# Edits to a helical minibinder against an ArsR family regulator

A lysine stood out at the target site, projecting from a helix to meet both acidic and aromatic side chains of a 63-residue minibinder. The target was an ArsR family transcriptional regulator from the FCB group of bacteria, or possibly one domain of it. All structures and effects on binding were computational judgments from a structure prediction model, not measurements.

Target sequence: MNNSIIEEYKLHANLMKALSHTTRLFIVNELAITPRCVNDLTKMVDVDISTMSKHLSILKNADIVCGKKQGNKIYYELKMKCVLDFFNCANKIIKTK

Starting binder sequence: MTVDEKYDRAYEELDEAEDRLVERLFREGESPEIDREFRRVKKAYQRENGRLAAEAEEERRRQ

Backbone model:
């Protein structure tokens, strides 16, 4: 296994770590509907702003979401939309008919 | 440096600090110490935004 392939698998593993939390999966699905700011998301999940900011930082570090400054607010949007396709595919197998 | 450019720099500093904390989190695992650092970095950003908002208000009053 060459170094280039190992580095790619490390990137994939970090992506999976970023998605390995129920709150972060919720965030991904909400951002698929529309861009949202931290305050909007905290109202939906009932966590403090710092905890929500940490979740968003994890998703942003993995390139799943991106932040866009709009005035004094930062709006997040889904960058890696194909994550939804992965879970849709997984659900077809995991969920019974 | 304009107020807008100062806002952009403040966001970039937050973004870089958060990236380092996420990498630390993945290396070391969850901990109360890492959570405190996320809170510290976010609060520092919020304070800087407040200072820049006051600066922008003063500039408008001079015009």
């Amino acid at each position: 296994m060459n170094n280039s392939i190992i580095e790619e698998y490390k990137l994939h593993a970090n992506l999976m770590k970023a998605l390995s939390h129920t709150t972060r999966l919720f965030i991904v699905n909400e951002l698929a509907i529309t861009p949202r700011c931290v305050n909007d998301l905290t109202k939906m999940v009932d966590v403090d702003i710092s905890t929500m900011s940490k979740h968003l930082s994890i998703l942003k570090n993995a390139d799943i979401v991106c932040g866009k400054k709009q005035g004094n607010k930062i709006y997040y949007e889904l960058k890696m939309k194909c994550v939804l396709d992965f879970f849709n595919c997984a659900n077809k197998i995991i969920k019974t008919k | 440096m304009t107020v807008d450019e100062k806002y952009d720099r403040a966001y970039e500093e937050l973004d870089e600090a958060e990236d380092r904390l996420v990498e630390r989190l993945f290396r070391e695992g969850e901990s109360p110490e890492i959570d405190r650092e996320f809170r510290r970095v976010k609060k520092a950003y919020q304070r800087e935004n407040g200072r820049l908002a006051a600066e922008a208000e003063e500039e408008r009053r001079r015009q």

Each variant was made from, and compared with, the best design so far, called the baseline. Edited residues always belong to the binder.

## Tyr7 to Phe

Phenylalanine in place of Tyr7, in the first helix, was predicted to be harmless but no real gain, and was not kept. Tyrosine had rested against target Lys69 and Asn72, whereas phenylalanine reached only Lys69. The hydroxyl therefore appeared dispensable.

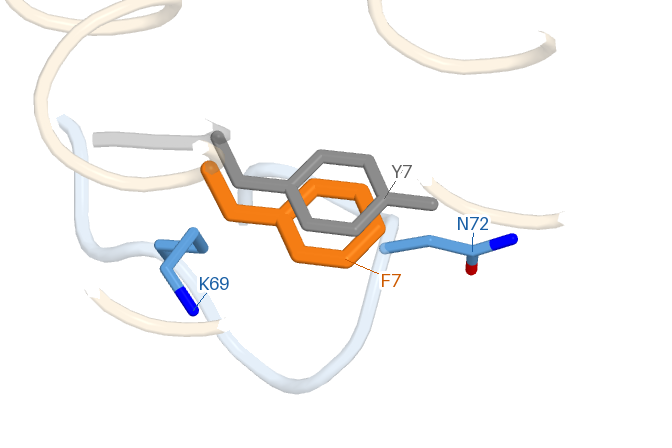
Phenylalanine (orange) in place of Tyr7 (gray), with target Lys69 and Asn72 (blue). These views use one predicted model apiece and draw its polar contacts as dashes; the text goes by what most predictions agree on, which may be fewer bonds.

## Asp35 to Tyr, Tyr45 to Phe, Asn49 to Gln

A variant with tyrosine in place of Asp35, phenylalanine in place of Tyr45 and glutamine in place of Asn49 ranked far lower and was dropped. In the baseline's second helix, Asp35 formed a salt bridge with target Lys54, Tyr45 lay against target Ile74, and Asn49 grazed target Asn72. The variant could not be placed reliably on the target. Losing the charge pair may have contributed, but no edit was isolated.

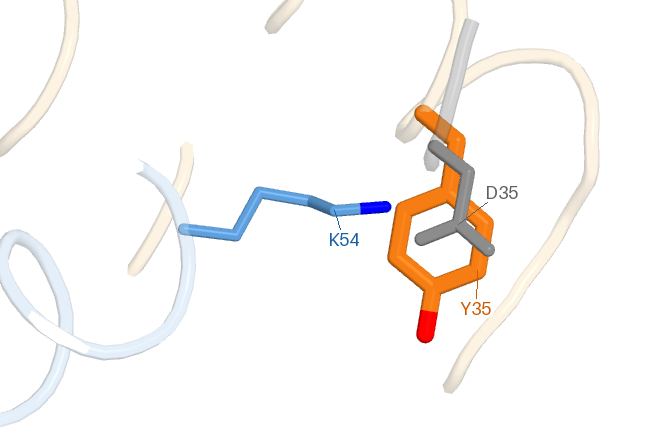
Tyrosine in place of Asp35, with target Lys54.

## Glu30 to Asp, Asp35 to Leu, Tyr45 to Leu

Computed binding went down sharply with aspartate in place of Glu30 and leucine in place of both Asp35 and Tyr45. Of the acids paired with target Lys54, Glu30 in the loop was shortened and Asp35 removed, and the ring against target Ile74 also disappeared. No dependable binding geometry emerged to distinguish these effects, and the starting design remained the baseline.

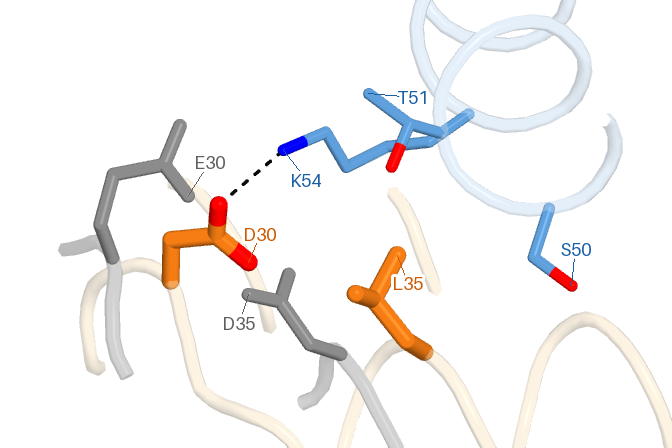
Leucine in place of Asp35 and aspartate in place of Glu30, with target Ser50, Thr51 and Lys54.

## Tyr7 to Phe, Asp19 to Gln, Arg39 to Asp

Together, phenylalanine in place of Tyr7, glutamine in place of Asp19 and aspartate in place of Arg39 were predicted to improve binding, and all were carried forward. Gln19, in the first helix, kept a hydrogen bond to target Asn61 and, being longer, also bonded to the backbone of target Ser57. Asp39, in the second helix, hydrogen-bonded to target Ser50, where arginine had only rested.

Binder Glu18 traded a salt bridge with target Lys60 for a hydrogen bond to target Ser53, and binder Lys42 and Gln46 reached target Ile49. The new hydrogen bonds plausibly helped, although no single edit could be credited.

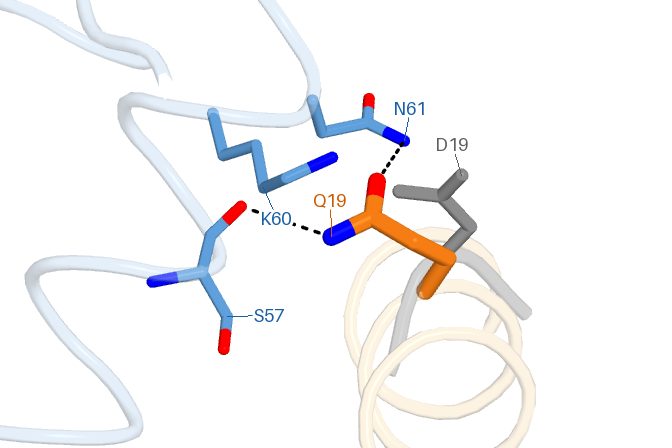
Glutamine in place of Asp19, with target Ser57, Lys60 and Asn61.

## Glu30 to Trp

Tryptophan in place of Glu30 was predicted to be very harmful and was discarded. The indole lay against target Lys54 but could not replace the loop's salt bridge, and the binder adopted a different pose. That charge pair may have helped to orient it.

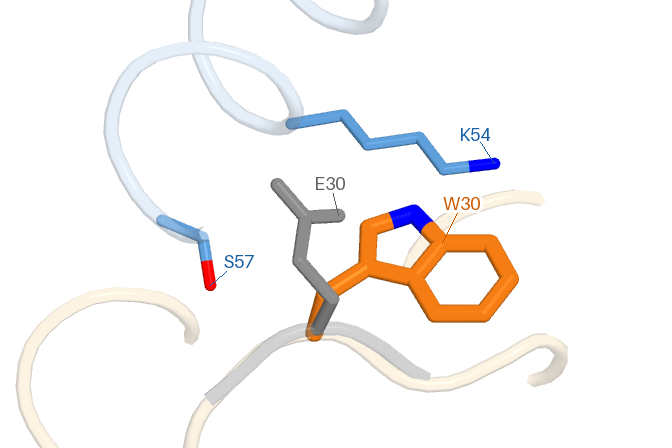
Tryptophan in place of Glu30, with target Lys54 and Ser57 and the old binder overlaid on the new pose.

## Lys43 to Glu

With glutamate in place of Lys43, in the second helix, the design ranked far lower and was set aside. Lysine had only brushed target Ser50, and glutamate made no lasting contact, so the local contacts did not explain the drop. Farther away, binder Phe7 lost its packing against target Lys69 and Asn72, suggesting an indirect effect of the charge reversal.

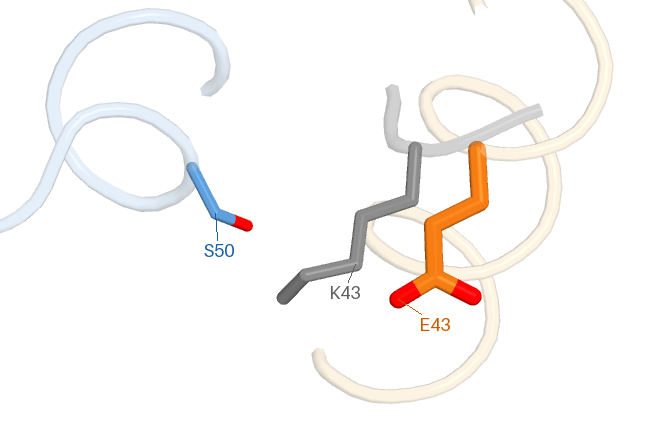
Glutamate in place of Lys43, with target Ser50.

## Tyr11 to Phe

Phenylalanine in place of Tyr11, in the first helix, was predicted to diminish binding and was not adopted. Both rings sat against target Ile74, although binder Gln46 lost touch with target Ile49. The hydroxyl seemed to matter, but it had no hydrogen bond to the target in the baseline, leaving the reason unclear.

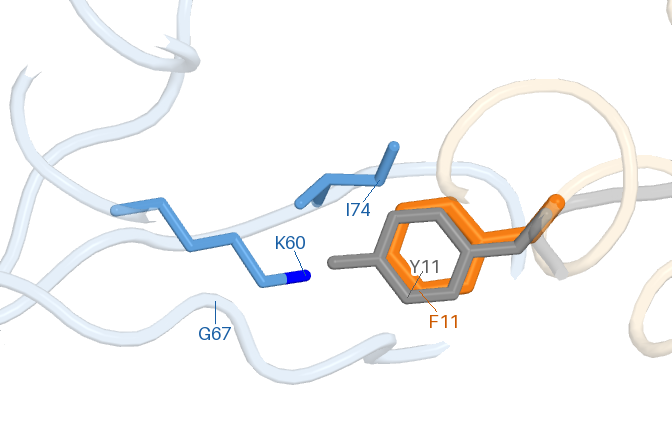
Phenylalanine in place of Tyr11, with target Lys60, Gly67 and Ile74.

## Asp4 to Glu, Tyr11 to Lys, Glu18 to Pro

Glutamate in place of Asp4, lysine in place of Tyr11 and proline in place of Glu18 were jointly predicted to impair binding severely, so the baseline stood. Asp4 had skimmed target Lys69, Tyr11 had covered target Ile74, and Glu18 had hydrogen-bonded to target Ser53 and Ser57. The variant's position on the target was uncertain. Proline may have disrupted the first helix, and lysine may have suited the isoleucine poorly.

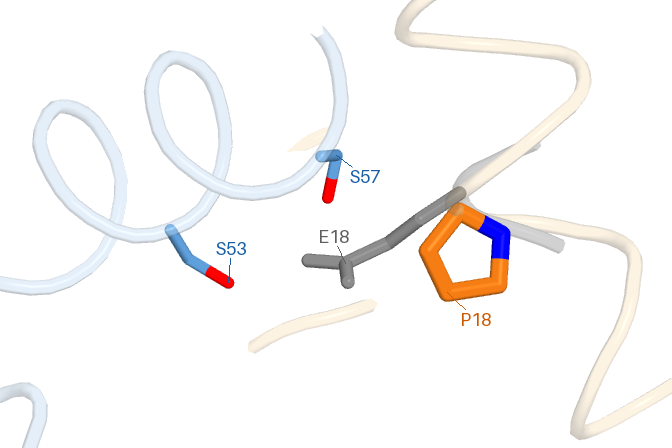
Proline in place of Glu18, with target Ser53 and Ser57 and the variant overlaid on the earlier design's pose.

## Asp39 to Leu

Computed binding went down with leucine in place of Asp39, and aspartate was retained. Leucine still touched target Ser50 but could not hydrogen-bond to it, and binder Glu18 lost its bond to target Ser53. This suggested that the hydroxyl of Ser50 was better served by a hydrogen-bond acceptor.

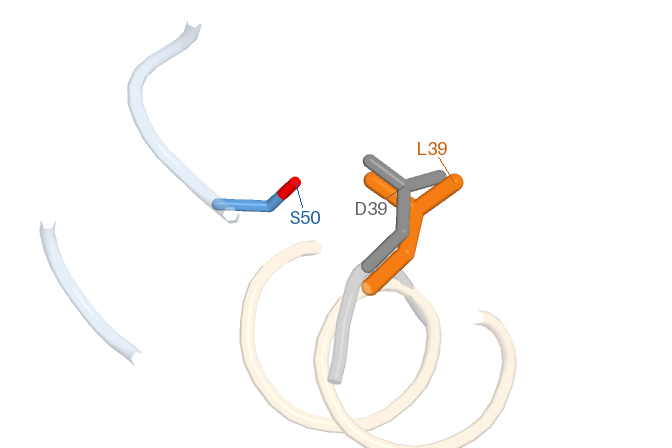
Leucine in place of Asp39, with target Ser50.

## Lys42 to Tyr

Tyrosine in place of Lys42, in the second helix, was predicted to boost binding greatly and entered the baseline. Both side chains lay against target Ile49, Ser50 and Ser53, so the gain involved no new partner. A broad, rigid ring probably covered this uncharged patch better than a flexible, charged lysine. The gain came even though binder Glu18 lost its hydrogen bond to target Ser57.

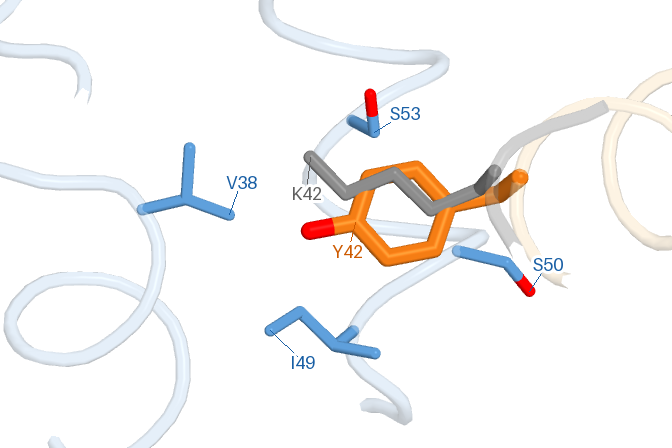
Tyrosine in place of Lys42, with target Val38, Ile49, Ser50 and Ser53.

## Asp8 to Ser

The variant with serine in place of Asp8 ranked higher and became the baseline. This first-helix position gave up a salt bridge with target Lys69 and kept only a glancing contact. However, binder Tyr11 now reached target Gly67 and Lys69, and binder Phe7 reached target Gly71. The smaller side chain may have let these rings settle against the target's strand and loop.

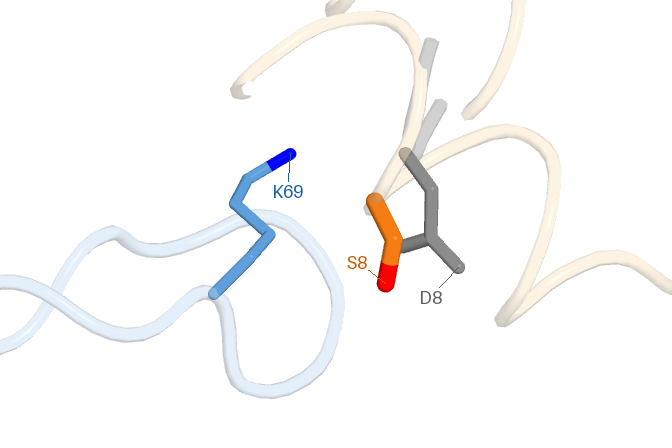
Serine in place of Asp8, with target Lys69.

## Phe26 to Ile

Isoleucine in place of Phe26, late in the first helix, left computed binding about unchanged and was not kept. The ring had leaned on target Asn14, Lys17 and Ile58, whereas isoleucine scarcely reached target Asn14 and Asn61. Binder Leu25 also lost contact with target Ile58. This packing apparently contributed little.

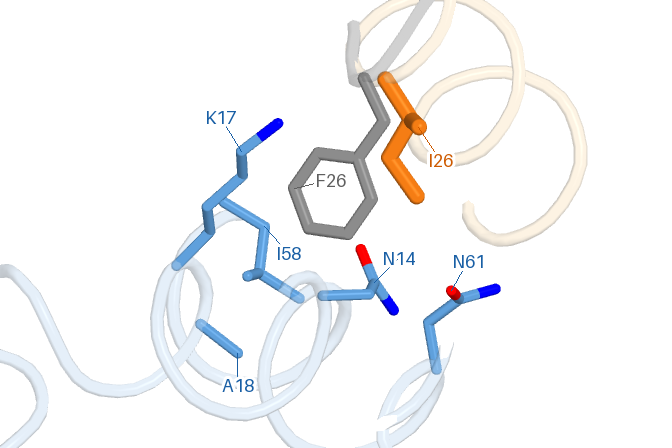
Isoleucine in place of Phe26, with target Asn14, Lys17, Ala18, Ile58 and Asn61.

## Phe38 to Glu

Glutamate in place of Phe38, in the second helix, was predicted to diminish binding greatly and was rejected. Like the ring, it lay against target Lys54, yet it formed no salt bridge. Binder Phe7 and Tyr11 also lost their recently gained contacts. The position probably faced the lysine's hydrocarbon stem, which would favor a nonpolar neighbor.

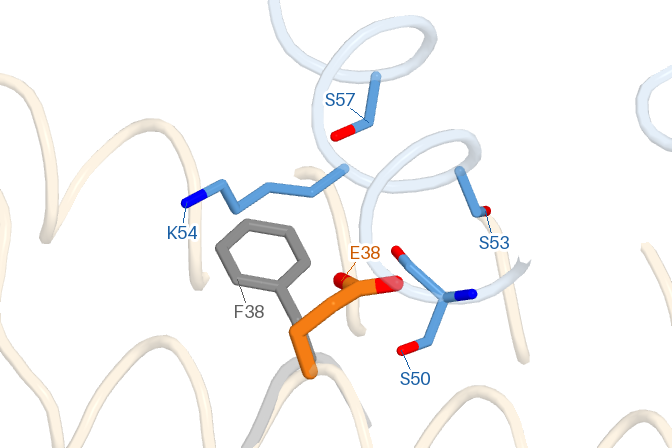
Glutamate in place of Phe38, with target Ser50, Ser53, Lys54 and Ser57.

## Glu18 to Arg

Computed binding went down steeply with arginine in place of Glu18, so glutamate stayed. Arginine preserved the hydrogen bond to target Ser53 and added others to that residue's backbone and to target Tyr76. Meanwhile, binder Phe7 left target Gly71 and Asn72, and binder Tyr11 left target Gly67. A long, positive side chain on this lysine-rich surface may have unsettled the first helix.

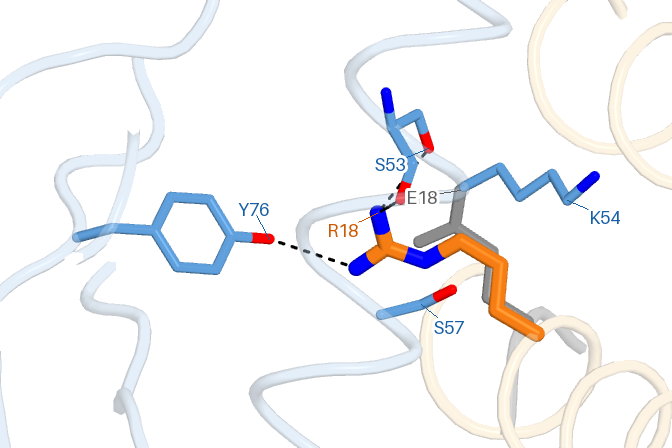
Arginine in place of Glu18, with target Ser53, Lys54, Ser57 and Tyr76.

## Phe26 to Ser, Asp39 to Tyr, Tyr45 to Leu

A variant combining serine in place of Phe26, tyrosine in place of Asp39 and leucine in place of Tyr45 ranked far lower and was dropped. The pose shifted, and Ser26 had no stable partner. Tyr39 touched target Ile49 and Ser50 without aspartate's hydrogen bond, while Leu45 still met target Ile74 but lacked tyrosine's bond to target Lys69. Either polar loss could have contributed.

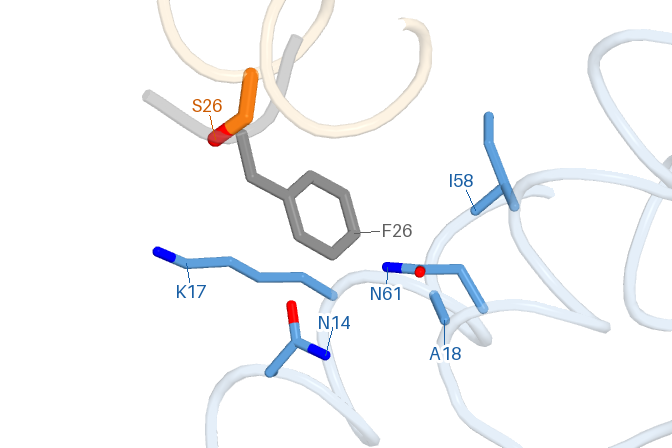
Serine in place of Phe26, with target Asn14, Lys17, Ala18, Ile58 and Asn61.

## Tyr11 to Phe, Val22 to Leu, Phe26 to Arg

Phenylalanine in place of Tyr11, leucine in place of Val22 and arginine in place of Phe26 were predicted to be very harmful together, and none was retained. Phe11 kept target Ile74 but lost Gly67 and Lys69. Leu22 met target Ser57, Ile58 and Asn61 as valine had, and Arg26 found no consistent contact. Binder Gln19 also lost its hydrogen bonds. Phe11 had already ranked lower alone, but its share here was unknown.

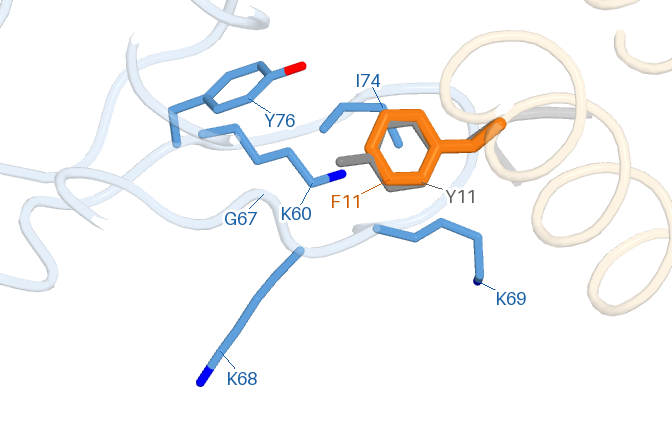
Phenylalanine in place of Tyr11, with target Lys60, Gly67, Lys68, Lys69, Ile74 and Tyr76.

## The final design and the target's preferences

The best design ranked far higher than the start and had a confidently predicted interface. It carried phenylalanine in place of Tyr7, serine in place of Asp8, glutamine in place of Asp19, aspartate in place of Arg39 and tyrosine in place of Lys42.

Final binder sequence: MTVDEKFSRAYEELDEAEQRLVERLFREGESPEIDREFDRVYKAYQRENGRLAAEAEEERRRQ

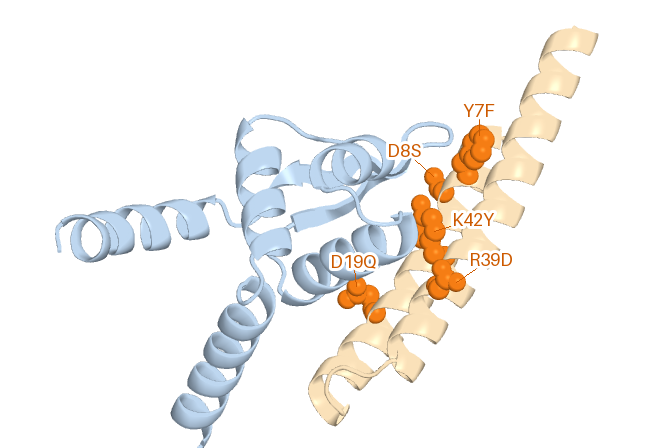
The final complex, with the target pale blue, the binder pale orange and side chains that differ from the start as orange spheres.

The predictions favored aromatic binder residues along the site: Tyr42 over target Ile49, Ser50 and Ser53, Phe38 against target Lys54, and Tyr11 across target Gly67, Lys69 and Ile74, with a small serine nearby at binder position 8. They also favored the binder acids Glu30, paired with target Lys54, and Glu18 and Asp39, bonded to target serines. Support for binder Gln19, Asp35 and Tyr45 came only from combined edits, while positions 7 and 26 tolerated a nonpolar replacement.

The predictions argued against tryptophan at binder position 30, glutamate at 38 or 43, arginine at 18, leucine at 39 and removal of the Tyr11 hydroxyl. Overall, they appeared to favor well-seated rings over extra hydrogen bonds or salt bridges that came at the expense of that packing.